Client: What is the target, and what is its site like?

Consultant: It is a secreted protein, or possibly one domain of it. The site spans strands and loops, mixing polar and hydrophobic side chains.

Client: Here is the target sequence: MKRVVFLLGIFISTASNAQSITTHRYNCGEFRLEMIENSMSKINGEFVTSQKIAALGSGGMKMDMTLMPASNGKMYGFEYIHPDGSKKRWLNVELIRRDMDAPRLIGSFDCKKISD

And here is the starting design, a 66-residue minibinder: MTFEEEVRYLGEQERAGFPVNLEAFLSSPGFQRALAEQRGKEPSPDFREFLRTLSPRLRETFREFA

Computed backbone of the complex, before any changes:
């Protein structure tokens, strides 16, 4: 006698977050920049508080960012520049001062891409 | 920076077309310290007026200071 016990398997799909998220990583002097697809960038492991991306031609880009670091209470501006058709990319860094005074330029740093 | 200065800067960034990371801003220790220092003070009239000019999201976020 065969008992056909057909148990309706409840498919509980727990969505595993194994999604691939493209991240481009750069060392720019003492700053580590991580550009995360569909997300804010990180500077030295901290998410930026604002960012704006602009195209430079068909393959280049400029990215303006601000960061209020968790550790020091200052606000920094970052300008990432990658001209179209160039392997050169750099990060301009500035301290944003009180009362909307002109920012103080900290430096300009070549960026080198880090392999995944 | 004071609480009012930090919130002004965030609001001006958003107004200039920069997407802002409100969670990162609110959770930073620098902002939390500035917020703690603001407690018990009355916001300046200029700051209250500034808050009225913000996007609905930012106005809701800072509504207790309006």
């Amino acid at each position: 006698m065969k008992r056909v016990v057909f148990l309706l398997g409840i498919f509980i799909s727990t969505a595993s977050n194994a999604q691939s998220i493209t991240t481009h990583r750069y060392n720019c002097g003492e700053f580590r920049l991580e550009m995360i697809e569909n997300s804010m960038s990180k500077i030295n492991g901290e998410f930026v508080t604002s960012q704006k991306i602009a195209a430079l031609g068909s393959g280049g880009m400029k990215m303006d960012m601000t960061l209020m670091p968790a550790s020091n209470g200052k606000m920094y501006g970052f300008e990432y520049i990658h001209p179209d058709g160039s392997k050169k990319r750099w990060l301009n860094v500035e301290l944003i001062r009180r009362d909307m005074d002109a920012p103080r330029l900290i430096g300009s740093f070549d960026c080198k891409k880090i392999s995944d | 920076m004071t609480f009012e200065e930090e919130v002004r800067y965030l609001g001006e960034q958003e107004r200039a077309g920069f997407p802002v990371n409100l969670e990162a801003f609110l959770s930073s220790p620098g902002f939390q310290r500035a917020l703690a220092e603001q407690r018990g003070k009355e916001p300046s009239p200029d700051f209250r007026e500034f808050l009225r000019t913000l996007s609905p999201r930012l106005r809701e976020t800072f509504r207790e200071f309006a």

Consultant: All structures and binding effects here are computed, not measured, and may be mistaken. The starting design, our first baseline, has no reliable placement on the target, so its contacts are unknown.

Client: Round 1 makes the binder replacements Y9F in helix 1 and F31Y in helix 3. What happens?

Consultant: The modelled interface deteriorates. One ring loses a hydroxyl and the other gains one, but their effects cannot be separated.

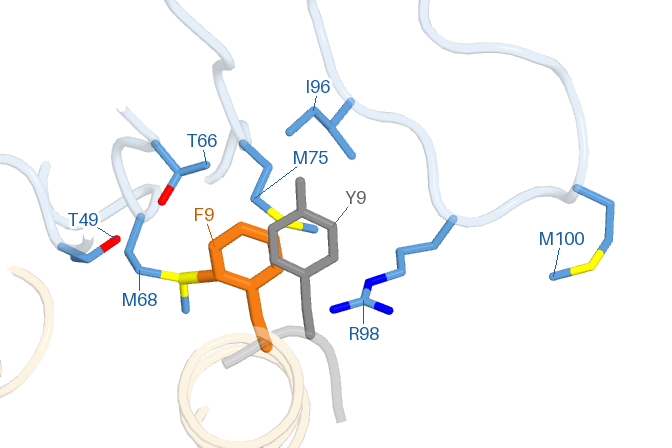
Y9F, with the old side chain gray, the new one orange and target residues blue, including M68, M75 and I96. Here and below, any dashes link polar atoms that lie close in one sampled model; the discussion ignores those that don't recur across predictions.

Client: Round 2 pairs E5A in helix 1 with P29E in helix 3.

Consultant: That is inferior by the score. A negative charge moves between helices, and the binder's placement stays uncertain.

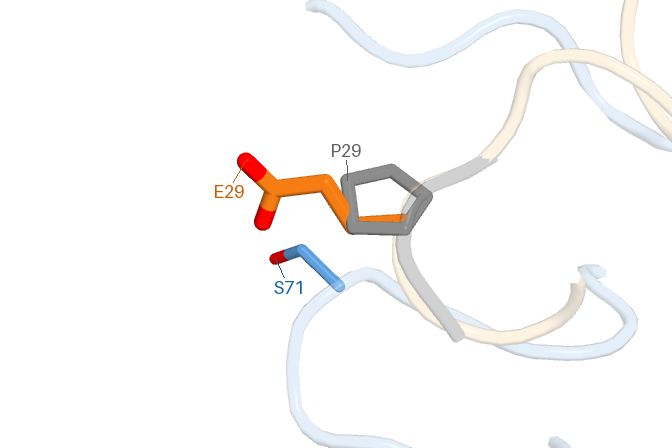
P29E with target S71, the old binder laid onto the new pose.

Client: What about F25H, in helix 2, for round 3?

Consultant: The modelled interface deteriorates. Histidine offers a smaller, more polar ring, but no dependable contacts explain the result.

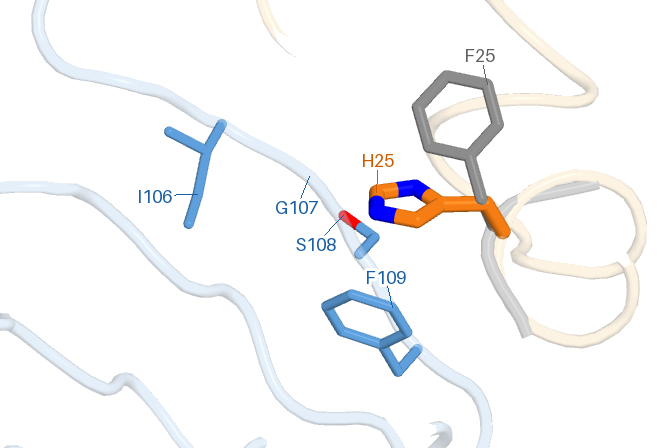
F25H with target I106 through F109, the old binder superimposed on the new pose.

Client: Round 4 tries P29A alone.

Consultant: By the score, it is inferior. Proline restricts the backbone, so perhaps that rigidity suits this part of helix 3.

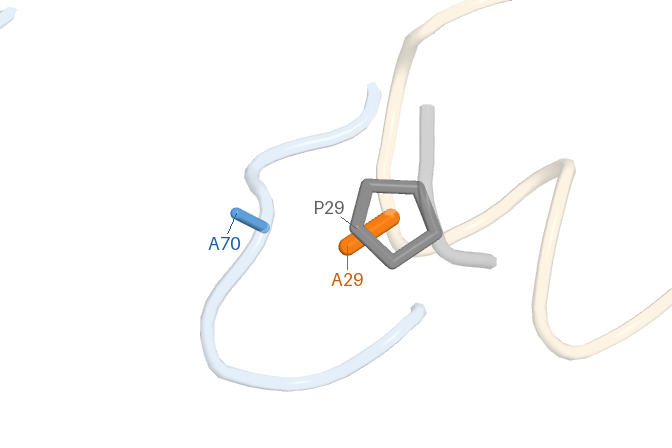
P29A with target A70.

Client: Round 5 combines M1R at the N-terminus with E6D in helix 1.

Consultant: The modelled interface deteriorates. Aspartate generally favors helices less than glutamate, though the charged arginine could equally be responsible.

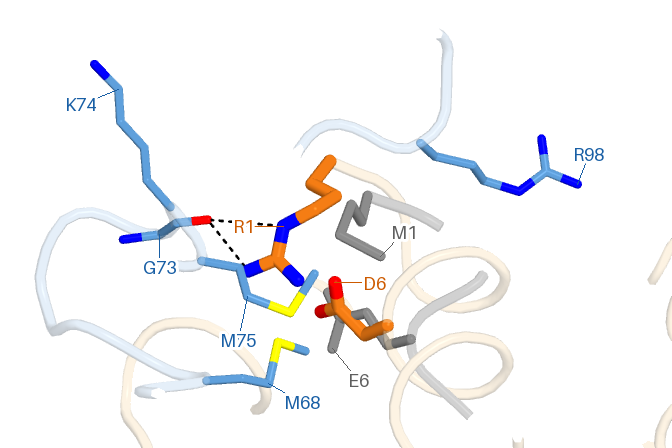
M1R and E6D with target residues including M68, M75 and R98.

Client: How does F25W fare in round 6?

Consultant: It is inferior to the baseline by the score. The larger ring does not settle this sequence onto the target.

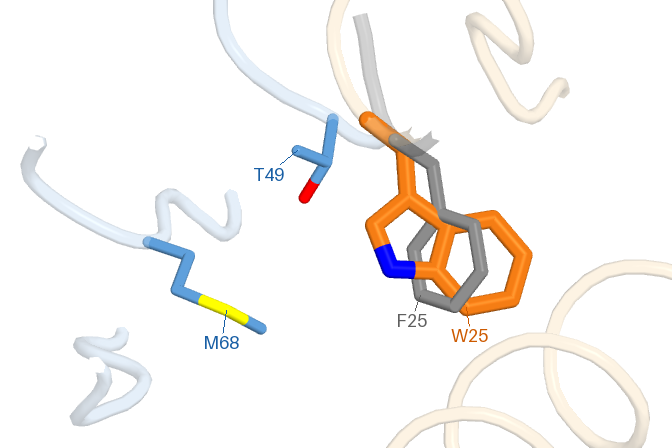
F25W with target T49 and M68.

Client: Round 7 puts a charge into helix 1 with Y9D.

Consultant: The modelled interface deteriorates. Losing aromatic surface or helix stability might matter, but there is no trustworthy pose to check.

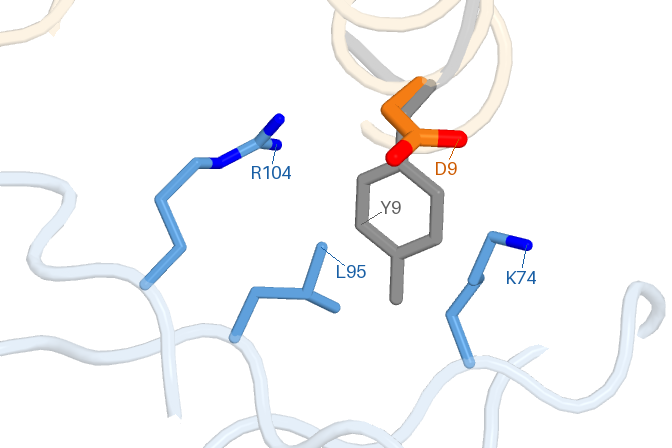
Y9D with target K74, L95 and R104, the old binder overlaid on the new pose.

Client: And F25I in round 8?

Consultant: Inferior by the score. Polar, larger and branched side chains all trail phenylalanine here in the starting design, for unclear reasons.

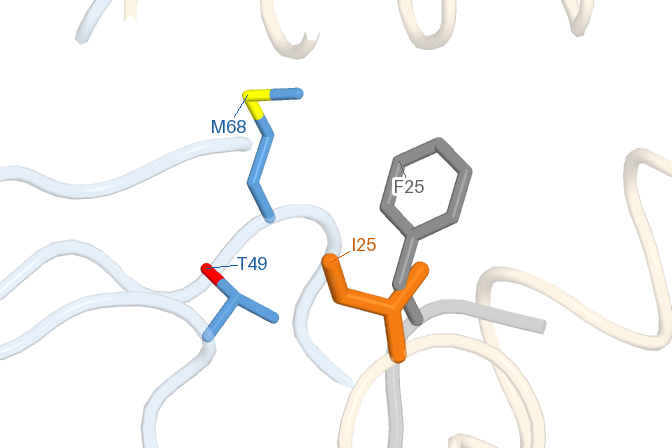
F25I with target T49 and M68.

Client: Round 9 makes G17Y in a loop and G30A in helix 3.

Consultant: The modelled interface deteriorates. Either glycine may allow a backbone shape or close approach that a side chain hinders.

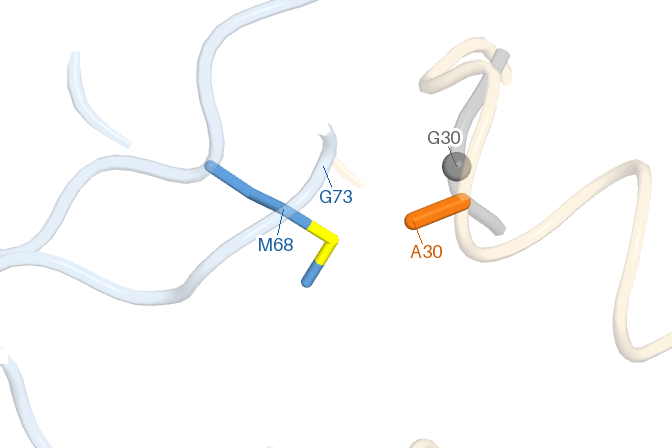
G30A with target M68 and G73.

Client: Round 10 enlarges a ring with Y9W.

Consultant: The result is inferior by the score, suggesting that aromatic character alone cannot stand in for this tyrosine.

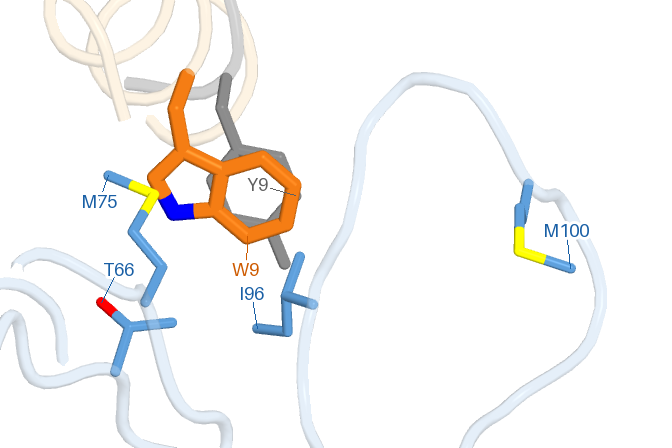
Y9W with target T66, M75, I96 and M100.

Client: Round 11 brings E12A in helix 1 and N21K in the following loop.

Consultant: The modelled interface deteriorates. Both replacements shift the charge in the positive direction, but with placement unresolved, the cause is unknown.

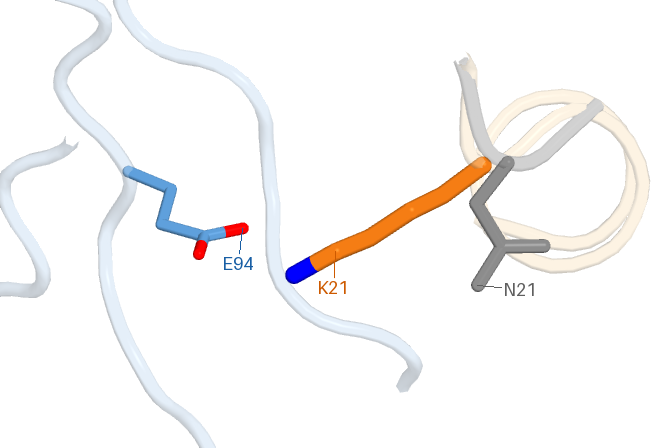
N21K with target E94, the old binder laid onto the new pose.

Client: Round 12 makes P19N in that same loop.

Consultant: The modelled interface improves greatly, and this becomes the baseline. The binder now adopts a well-defined pose, with its N19 resting against target M40 and forming a backbone-to-backbone hydrogen bond with target Q51. Proline lacks a backbone NH and limits the chain's shape, so removing it probably lets the loop pair with the target's strand.

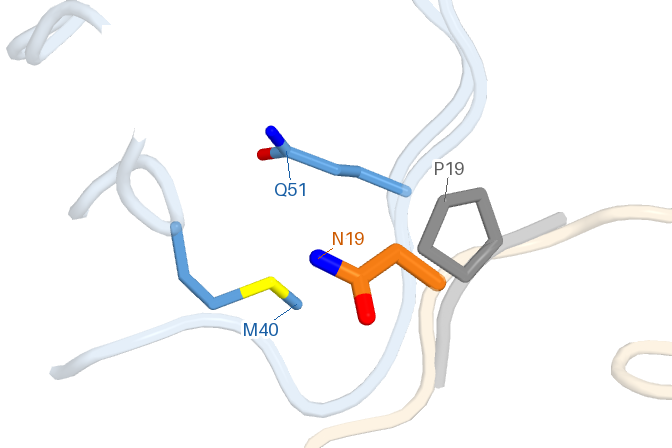
P19N with target M40 and Q51.

Client: Round 13 adds G30R. What does that glycine touch?

Consultant: From helix 3, it only grazes target P69 and A70. The replacement is inferior by the score. Arginine lies against target P69 and M75, while binder Y9 trades target M75 for M68. Binder M1 loses its backbone hydrogen bond to target G73, and binder F25 leaves target M68. The added bulk seems to disturb the surrounding fit.

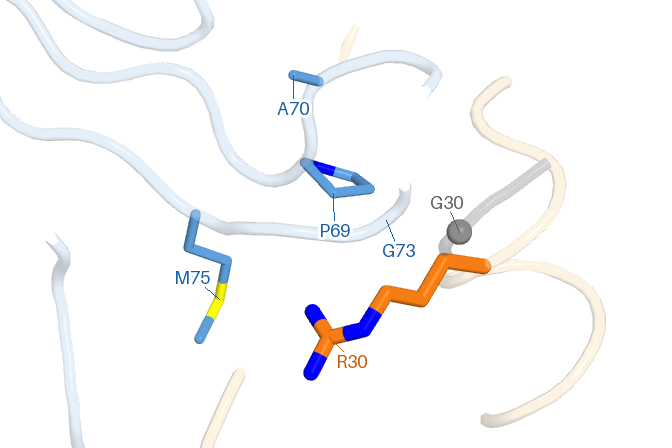
G30R with target P69, A70, G73 and M75.

Client: Round 14 changes the loop with F18D and N19E.

Consultant: Binder F18 lies across target S50, Q51, K52 and D64, while N19 meets target M40 and Q51. The modelled interface deteriorates sharply, and no reliable pose remains. Losing the ring and putting acids near target D64 are plausible causes, though neither replacement is tested alone.

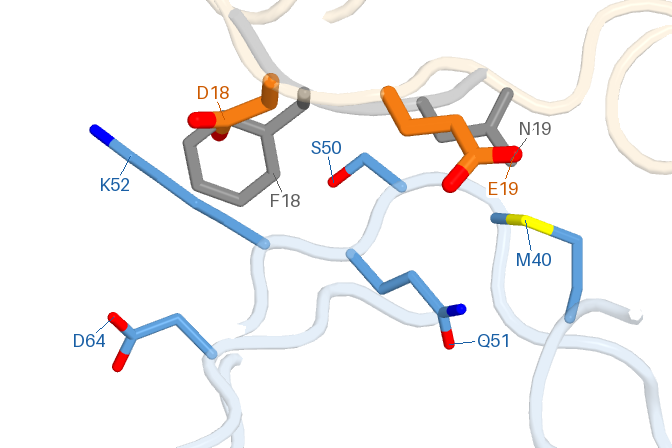
F18D and N19E with target M40, S50, Q51, K52 and D64.

Client: Round 15 combines F18Y and F25W.

Consultant: Binder F18 covers that same patch, and F25 touches target M68. The pair is far superior by the score and joins P19N in the baseline. Y18 keeps the contacts with target S50, Q51, K52 and D64, while W25 sits against target T49. Binder M1 loses its backbone bond to target G73, and binder S28 its contact with target M68.

Tyrosine's hydroxyl may suit the polar patch, although no new hydrogen bond appears, and tryptophan may fit better against the strand. F25W alone is inferior in round 6, so either it depends on the altered loop or F18Y outweighs its cost.

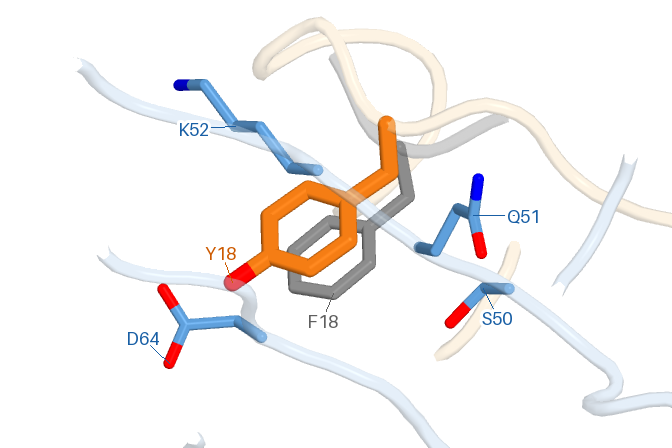
F18Y with target S50, Q51, K52 and D64.

Client: What about N19S with G30I in round 16?

Consultant: Binder N19 still meets target M40 and Q51, and G30 lightly brushes target M68 and G73. The modelled interface deteriorates. Serine retains the Q51 backbone bond but loses M40, and isoleucine presses on target M68, G73 and K74.

The pose shifts: binder M1 and Y9 lose target M75 and I96, respectively, and both meet target R98, which also forms a salt bridge with binder E6. These gains apparently fail to repay the lost hydrophobic packing, but either replacement could be responsible.

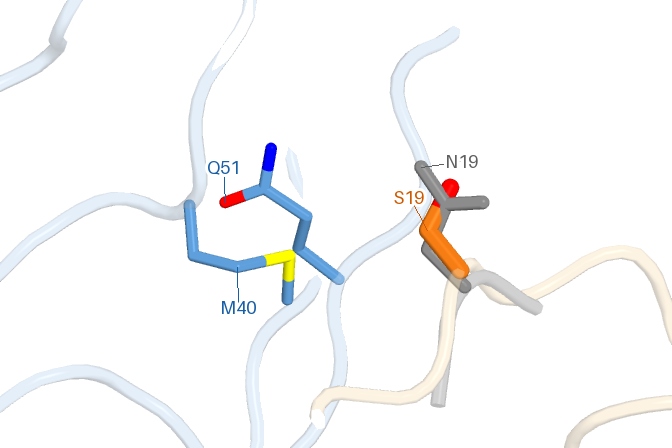
N19S with target M40 and Q51, the old binder superimposed on the new pose.

Client: Round 17 pairs Y9M with N19P.

Consultant: Binder Y9 nestles against target M75 and I96, and N19 has its M40 contact and Q51 bond. The pair is far inferior by the score, and the binder loses its defined placement. Restoring proline probably disrupts the backbone pairing, consistent with round 12, though losing the tyrosine may contribute.

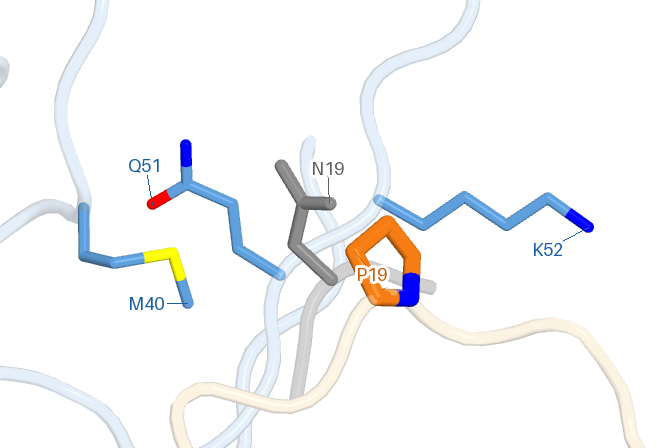
N19P with target M40, Q51 and K52.

Client: Which design is best overall?

Consultant: The round 15 design, carrying F18Y, P19N and F25W. It is far superior to the start by the score, with a confidently predicted interface. Its sequence is: MTFEEEVRYLGEQERAGYNVNLEAWLSSPGFQRALAEQRGKEPSPDFREFLRTLSPRLRETFREFA

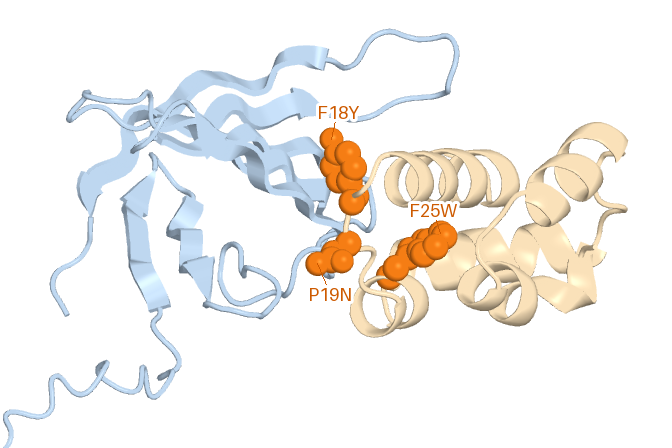
The whole final complex, with the target pale blue, the binder pale orange and the side chains from F18Y, P19N and F25W as orange spheres.

Client: So what does this target want from a binder?

Consultant: The predictions favor a loop that pairs with the target's strand, through backbone hydrogen bonds from binder N19 to target Q51 and from binder N21 to target T49. Both asparagines also touch target M40. Alongside them, the favored combination is aromatic, with binder Y18 over target S50, Q51, K52 and D64, and binder W25 against target T49. Helix 1 supplies hydrophobic packing, with Y9 against target M75 and I96 and L10 against M75, while its Q13 hydrogen-bonds to target S50.

In the binder, the predictions argue against proline at 19, acids at 18 and 19 together, and replacing Y9. They also favor keeping G30 small, since designs with bulky residues there gain local contacts but lose others across the interface.